Interviewer: The target is a glyoxalase from Bacillales.

Target sequence: MNMIKGLLHAQITIPTGAEKEARAFYCDVLGLEEVSKPASLIDREGFWLKAGDRTLFVGVSDTEGRNAYLSYEVANIDDMRERLQSYGILLKECKAIPDYERFECFDPFGNILEFIMPISAFTYCS

Starting minibinder: GNKEALEKALAVFKKKLSKKDFEYAKKRMKEFFEEFMKMKAKAGEGDEEILANYALNFYSELFRAIIKSGVSKEDAKKILKALTGFLIKLLQ

Folding the sequences together gives this model.
């Protein structure tokens, strides 16, 4: 029985003054939907994104590192690859993992994103 | 070659950016190109990741500058794709 029920949200950081660039990356390039700040959460400079049934906080900080590594499960990894490539995002080839396709990229601040999709025989064959 | 790839990317920048923003991007592209080529000439076995990281950092710098310039989303897309085409050519 797990005492931890799950992850509530994730957080990455961006430098002061970079919110416009961060929105361009996370909303326009990645296609994440910006959502209102949850009323129960700490009032910190930044903005909130929806990623499936969880949220991502893009928080402003000049003292925290930009080295977050978050994995995003995608419904169609080829569509995500094409979307990122259409913006000229450099993609990093990753070591193969059985039963998954994946690749990485960097946001404009040094945070790492992994995009990953499980592969099934029925999905692959259809 | 590499210099032709630079000029090809700059031609796209010139069409999409204001005069002021183009002159800034042109200066940075030329500075990056000269420094990258110096680094590549000195590169030994195992330096491929250093070169790739230098190119990635430059991409991130220009991504932020292009967004700050206020061009449309469609123009930003074309500019950034041209930038990556240039960088991929250099990394080959």
């Amino acid at each position: 029985m797990n005492m931890i029920k799950g992850l509530l949200h994730a957080q990455i950081t961006i430098p002061t003054g970079a919110e416009k660039e961060a929105r361009a990356f996370y909303c326009d390039v990645l296609g994440l939907e910006e959502v209102s700040k949850p009323a129960s959460l700490i009032d910190r400079e930044g903005f909130w994104l929806k990623a499936g049934d969880r949220t991502l906080f893009v928080g402003v900080s000049d003292t925290e590192g930009r080295n977050a590594y978050l994995s995003y499960e995608v419904a169609n990894i080829d569509d995500m690859r094409e979307r990122l490539q259409s913006y000229g995002i450099l993609l990093k080839e990753c070591k193969a993992i059985p039963d998954y396709e994946r690749f990485e990229c960097f946001d404009p601040f040094g945070n790492i994103l992994e995009f990953i999709m499980p592969i099934s025989a029925f999905t692959y064959c259809s | 070659g590499n210099k032709e790839a630079l000029e090809k990317a700059l031609a796209v920048f010139k069409k999409k950016l204001s005069k002021k923003d183009f002159e800034y991007a042109k200066k940075r592209m030329k500075e990056f190109f000269e420094e990258f080529m110096k680094m590549k000439a000195k590169a030994g076995e195992g330096d491929e990741e250093i070169l790739a990281n230098y190119a990635l950092n430059f991409y991130s710098e220009l991504f932020r500058a292009i967004i700050k310039s206020g061009v449309s989303k469609e123009d930003a897309k074309k500019i950034l794709k041209a930038l990556t085409g240039f960088l991929i050519k250099l990394l080959q």

Designer: Every structure and binding outcome here is computed rather than measured.

Interviewer: Does Leu56→Gln show enhanced predicted affinity over the starting design?

Designer: Yes, greatly enhanced, so this variant becomes the parent. Both side chains rest against the target's Leu90 and Phe106 from the binder's third helix, so the contacts don't explain the gain. A polar amide may suit this spot better than a purely hydrophobic group.

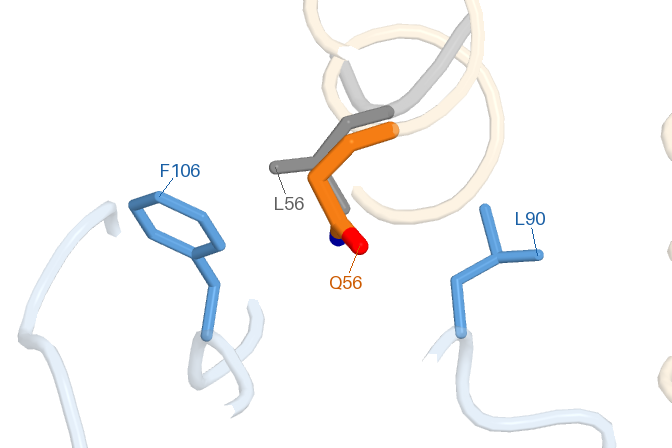
Leu56→Gln beside target Leu90 and Phe106, with the old side chain gray, the new one orange and target residues blue. The close-ups each come from a single predicted structure, whose polar contacts are dashed; the description keeps to bonds found in a majority of the models.

Interviewer: What is the expected outcome of Lys81→Asp?

Designer: Binding is likely much impaired relative to the parent. Lysine, on the fourth helix, only grazes the target from Gln85 to Gly88, and the shorter aspartate keeps no steady contact. So small a loss suggests the charge reversal may matter too.

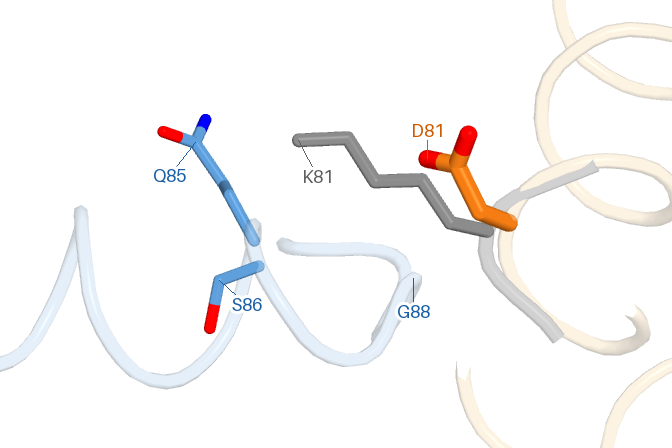
Lys81→Asp with target Gln85, Ser86 and Gly88.

Interviewer: I only want mutations predicted to improve binding. Does Gln56→Met qualify?

Designer: It doesn't; predicted binding drops sharply. Methionine keeps the target's Leu90 and Phe106 and adds Lys92 and Cys105, while backbone hydrogen bonds shift nearby. Despite the added contacts, it resembles leucine in trailing glutamine, which fits a preference for polarity here.

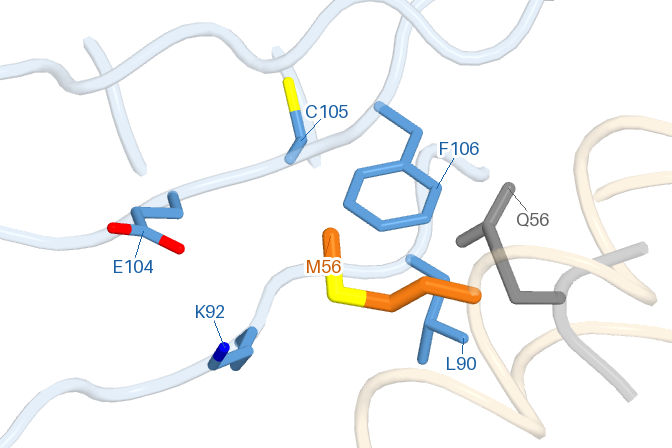
Gln56→Met with target Leu90, Lys92, Cys105 and Phe106.

Interviewer: What's the predicted verdict on Lys81→Glu?

Designer: Unfavorable: weaker binding. Glutamate reaches the target's Ser86, which may be why it costs less than aspartate. Both acids lose to lysine, so negative charge seems unwelcome.

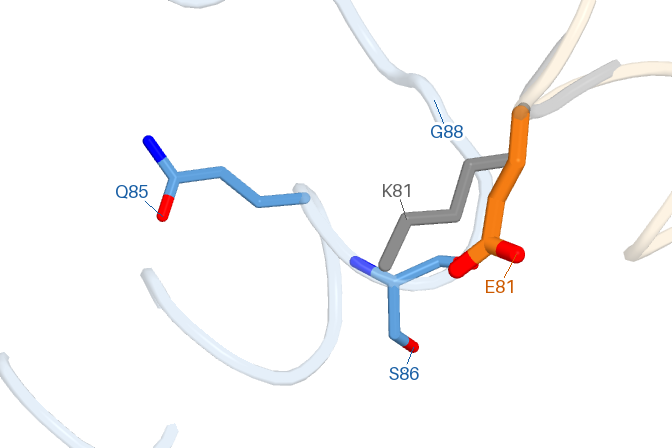
Lys81→Glu with target Gln85, Ser86 and Gly88.

Interviewer: True or false: Leu80→Arg is predicted to strengthen binding.

Designer: False; it gets far weaker. Leucine, on the fourth helix, brushes the target's Tyr87 and Gly88. With arginine the complex has no reliable predicted arrangement, perhaps because a long, charged group is hard to accommodate there.

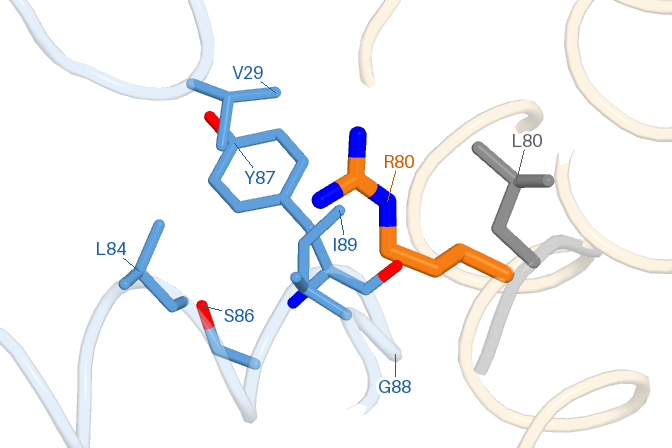
Leu80→Arg, overlaid on the parent's pose, near target Val29, Tyr87, Gly88 and Ile89.

Interviewer: Tell me if Arg64→Leu compromises predicted binding.

Designer: No, it is about the same, and the parent stays. Arginine, on the third helix, lies against the target's Glu21, Pro108 and Phe109 and hydrogen-bonds to the Pro108 backbone. Leucine keeps the packing but loses that bond, and binder Lys68 loses its salt bridge to target Glu21. Hydrophobic contact may make up the difference.

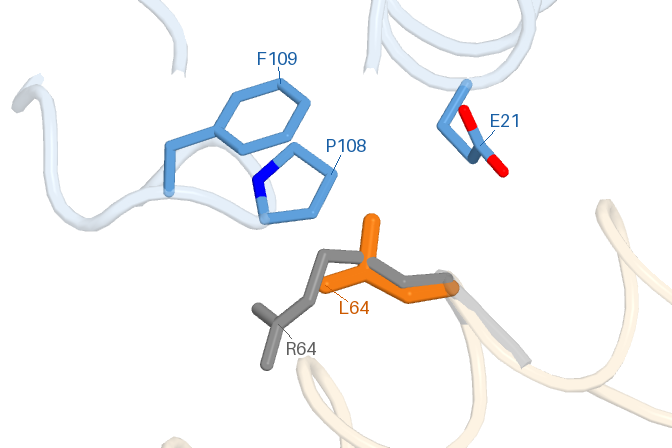
Arg64→Leu with target Glu21, Pro108 and Phe109.

Interviewer: Does Phe63→Leu enhance predicted affinity?

Designer: No, it is greatly diminished. The ring, on the third helix, sits against a hydrophobic patch of target Ala24, Phe25, Val29 and Pro108. The leucine variant finds no convincing placement, suggesting that a smaller side chain cannot cover this patch.

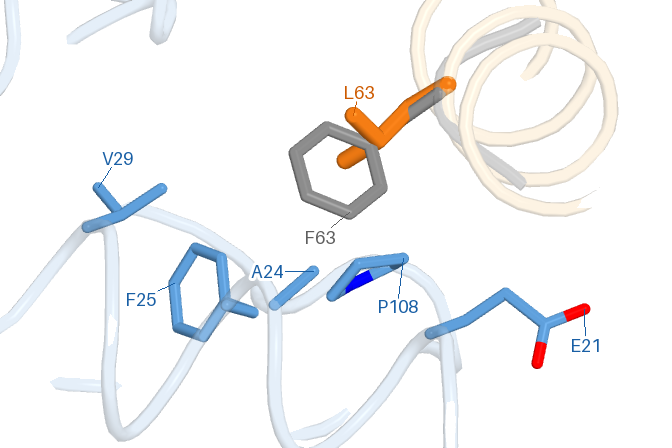
Phe63→Leu, overlaid on the parent's pose, with target Ala24, Phe25, Val29 and Pro108.

Interviewer: What should we expect from Ile67→Leu?

Designer: Likely much impaired binding. Isoleucine, a helical turn beyond Phe63, meets the target's Lys20, Glu21 and Ala24. Leucine keeps only Glu21 and picks up Pro108, while binder Tyr59 and Ser60 change partners. The two are isomers, so the position of the branch probably matters.

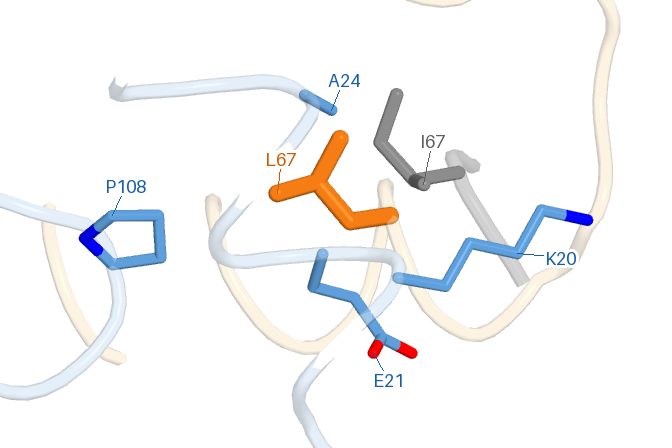
Ile67→Leu with target Lys20, Glu21, Ala24 and Pro108.

Interviewer: Does Arg64→Gln qualify as a predicted improvement?

Designer: It doesn't; binding goes down steeply. Glutamine preserves arginine's packing partners and its hydrogen bond to target Pro108, so the contacts leave this unexplained. Since leucine is tolerated, the site may accept either positive charge near target Glu21 or hydrophobic bulk, and glutamine offers neither.

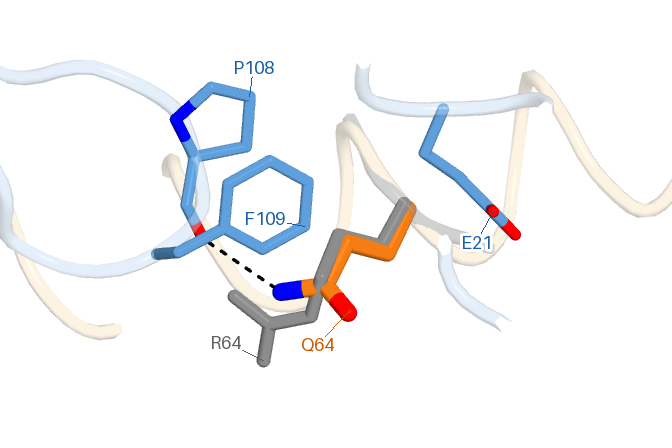
Arg64→Gln with target Glu21, Pro108 and Phe109.

Interviewer: What's the computed verdict on Gly70→Trp?

Designer: Unfavorable: much weaker binding. Glycine sits in the loop between the third and fourth helices, just brushing target Lys20. With tryptophan, the binder's placement becomes uncertain. The large ring may crowd the interface, or the turn may need glycine's backbone freedom.

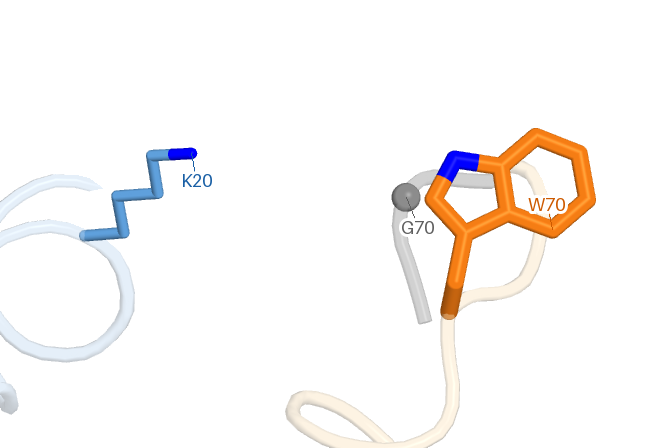
Gly70→Trp beside target Lys20.

Interviewer: True or false: the binder's Leu87→Val strengthens modelled binding.

Designer: False; it weakens greatly. Leucine, on the fourth helix, hardly reaches target Leu90, whereas valine packs against it. However, binder Gln56 loses Leu90 and binder Phe63 loses target Val29. Valine is shorter and less suited to helices, so it may disturb how the binder presents its face.

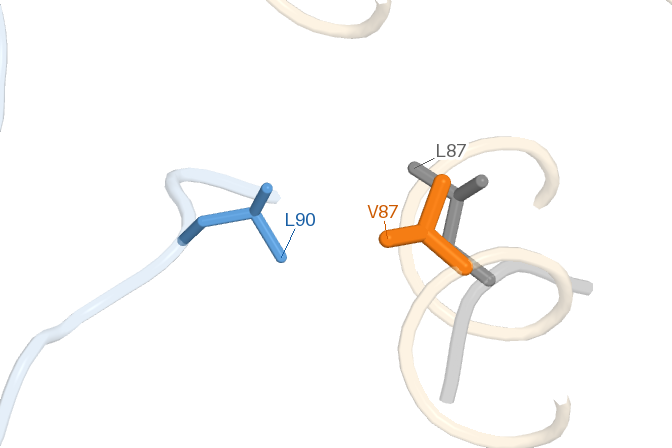
Leu87→Val beside target Leu90.

Interviewer: Does Phe63→His compromise predicted binding?

Designer: Yes, severely, and no dependable binding arrangement emerges. Histidine keeps a ring, but a smaller, polar one. Together with the leucine result, this suggests the patch around target Phe25 needs both size and hydrophobicity.

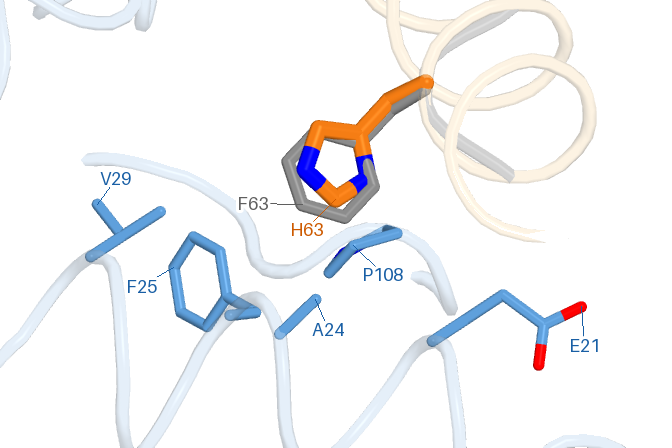
Phe63→His, overlaid on the parent's pose, with target Ala24, Phe25, Val29 and Pro108.

Interviewer: Does Leu80→Asn show enhanced predicted affinity?

Designer: No, it is much diminished. Asparagine settles against target Gly88, but binder Tyr59 switches its hydrogen bond from target Tyr87 to Gly88, and binder Phe63 loses target Val29. Leucine may matter more for supporting its neighbours than for its own light contact.

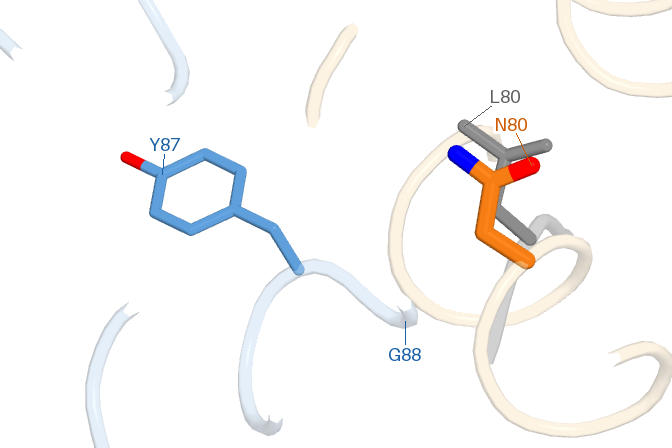
Leu80→Asn with target Tyr87 and Gly88.

Interviewer: What is the expected outcome of Lys68→Leu?

Designer: Binding is likely impaired. Lysine, on the third helix, forms a salt bridge with target Glu21 and a hydrogen bond to the Gly17 backbone. Leucine still touches Glu21 but can make neither interaction, which probably accounts for the loss.

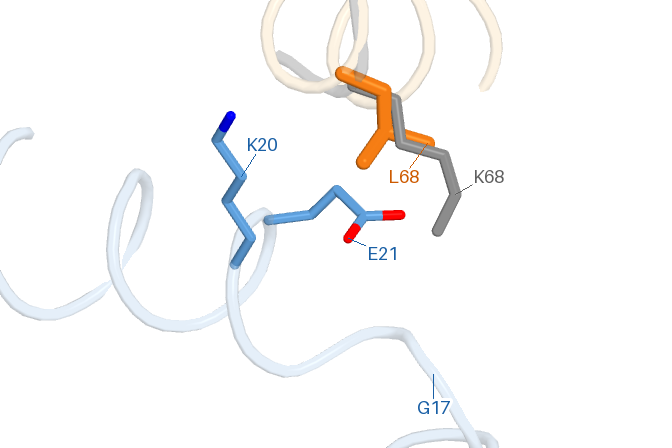
Lys68→Leu with target Gly17, Lys20 and Glu21.

Interviewer: Would Leu80→Met qualify as a predicted improvement?

Designer: It wouldn't; binding goes down, though less than with arginine or asparagine. Like leucine, methionine skims target Tyr87 and Gly88, but binder Gln56 loses target Leu90 and binder Phe63 loses target Val29. The position seems to prefer a hydrophobic side chain, especially one of leucine's shape.

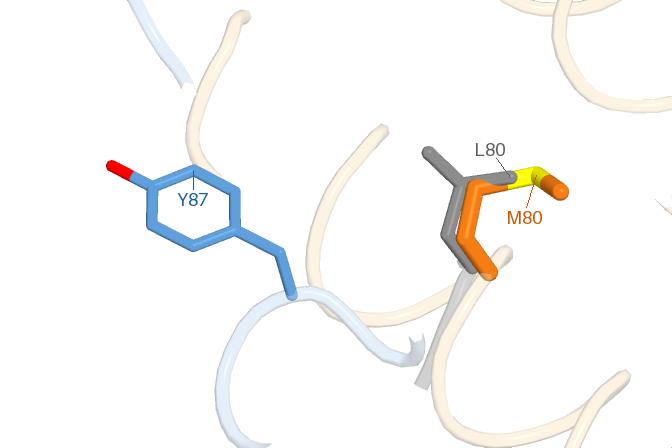
Leu80→Met beside target Tyr87.

Interviewer: What's the predicted verdict on Arg64→Pro?

Designer: Unfavorable: far weaker binding, with no trustworthy model of the complex. Proline lacks the backbone NH that a helix uses for hydrogen bonding. It probably distorts the third helix right beside Phe63, besides giving up arginine's reach toward target Glu21, Pro108 and Phe109.

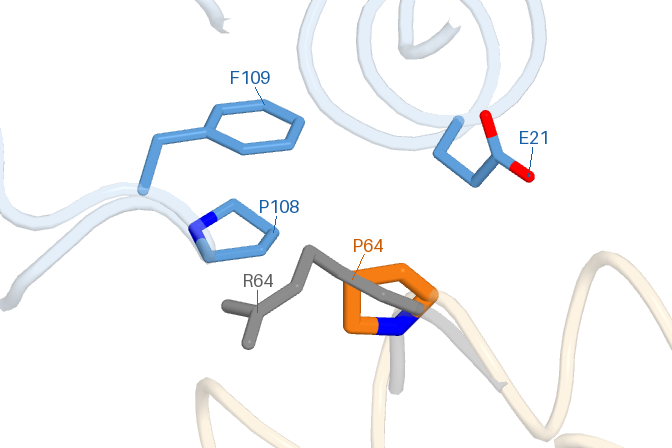
Arg64→Pro with target Glu21, Pro108 and Phe109.

Interviewer: True or false: the binder's Thr84→Leu is expected to strengthen binding.

Designer: False; it gets much weaker. Threonine, on the fourth helix, touches target Gly88 and Leu90 and hydrogen-bonds to the Gly88 backbone. Leucine adds contact with Ile89 but has no hydroxyl for that bond. Binder Tyr59 moves its own bond from target Tyr87 to Gly88, which apparently doesn't compensate.

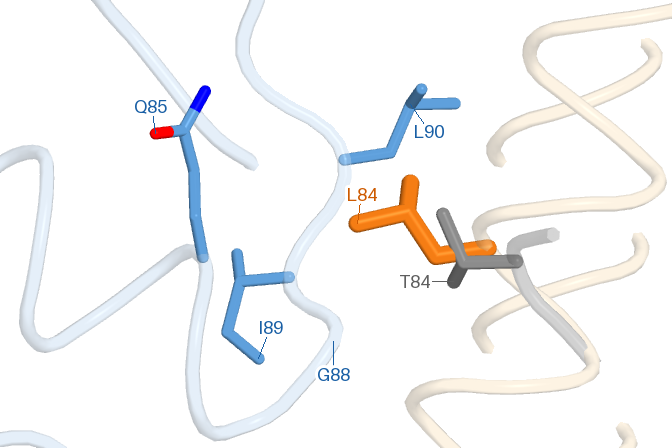
Thr84→Leu with target Gly88, Ile89 and Leu90.

Interviewer: Tell me if Lys77→Gly compromises modelled binding.

Designer: Yes, badly. Lysine's long chain lies against target Ser86 and Tyr87, whereas glycine scarcely reaches Tyr87, and binder Gln56 also loses target Leu90. Glycine removes packing and may loosen the fourth helix as well.

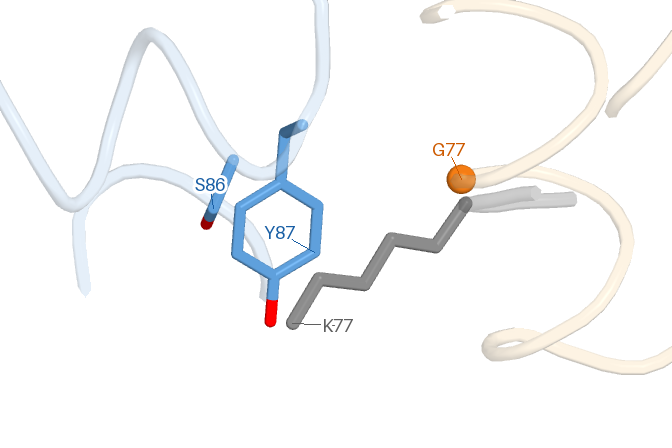
Lys77→Gly with target Ser86 and Tyr87.

Interviewer: Does Tyr59→His show enhanced predicted affinity over the parent?

Designer: Yes, enhanced, and it is carried forward. Tyrosine, on the third helix, hydrogen-bonds to the target's Tyr87 backbone and rests on Gly88 and Ile89. Histidine bonds to the Gly88 backbone and rests on Ile89 and Leu90. Binder Phe63 gains target Ile89, while binder Gln56 loses Leu90. The smaller ring may fit this loop more snugly. Several losing variants also bond position 59 to Gly88, so that bond alone is unlikely to be the reason.

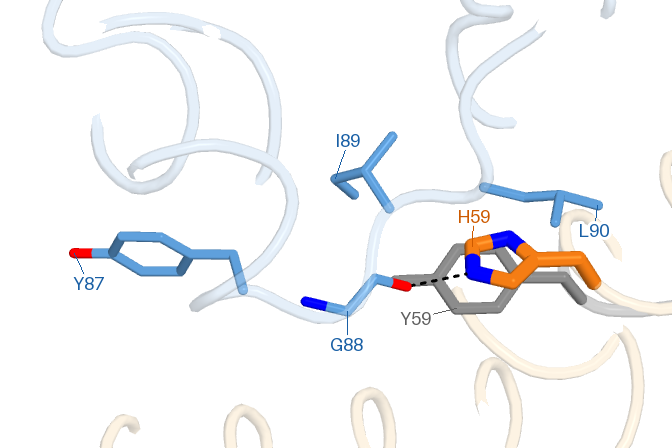
Tyr59→His with target Tyr87, Gly88, Ile89 and Leu90.

Interviewer: Which design is best overall?

Designer: The one carrying Leu56→Gln and Tyr59→His. Its interface is modelled with confidence, and it is predicted to bind far better than the starting design.

Final sequence: GNKEALEKALAVFKKKLSKKDFEYAKKRMKEFFEEFMKMKAKAGEGDEEILANYAQNFHSELFRAIIKSGVSKEDAKKILKALTGFLIKLLQ

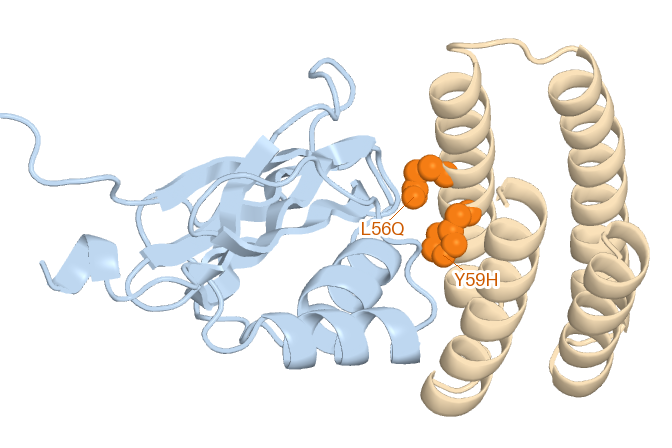
The final complex, with the target pale blue, the binder pale orange and the side chains that differ from the start as orange spheres.

Interviewer: What does this target want from a binder?

Designer: The predictions favor a hydrophobic centre, with binder Phe63 covering target Ala24, Phe25, Val29, Ile89 and Pro108, and Ile67 fitted against target Lys20, Glu21 and Ala24. Next to it they favor compact polar groups: binder His59 and Thr84 bonding to the target's Gly88 backbone, and Gln56 beside target Phe106.

Around the edge, they favor binder Lys68 paired with target Glu21, Lys77 and Lys81 near target Ser86, and arginine or leucine at binder position 64. Binder Lys73 and Glu49 also form modelled salt bridges with target Asp28 and Lys92, respectively, though no mutation probes them.

In the binder, the predictions argue against shrinking Phe63, reshaping Ile67, placing an acid at 81, or putting leucine or methionine at 56. They also disfavor proline or glutamine at 64, glycine at 77, and leucine at 68 or 84. Even the binder's lightly touching Gly70, Leu80 and Leu87 fare better than every replacement tried, so a sparse contact does not mean a position is free to change.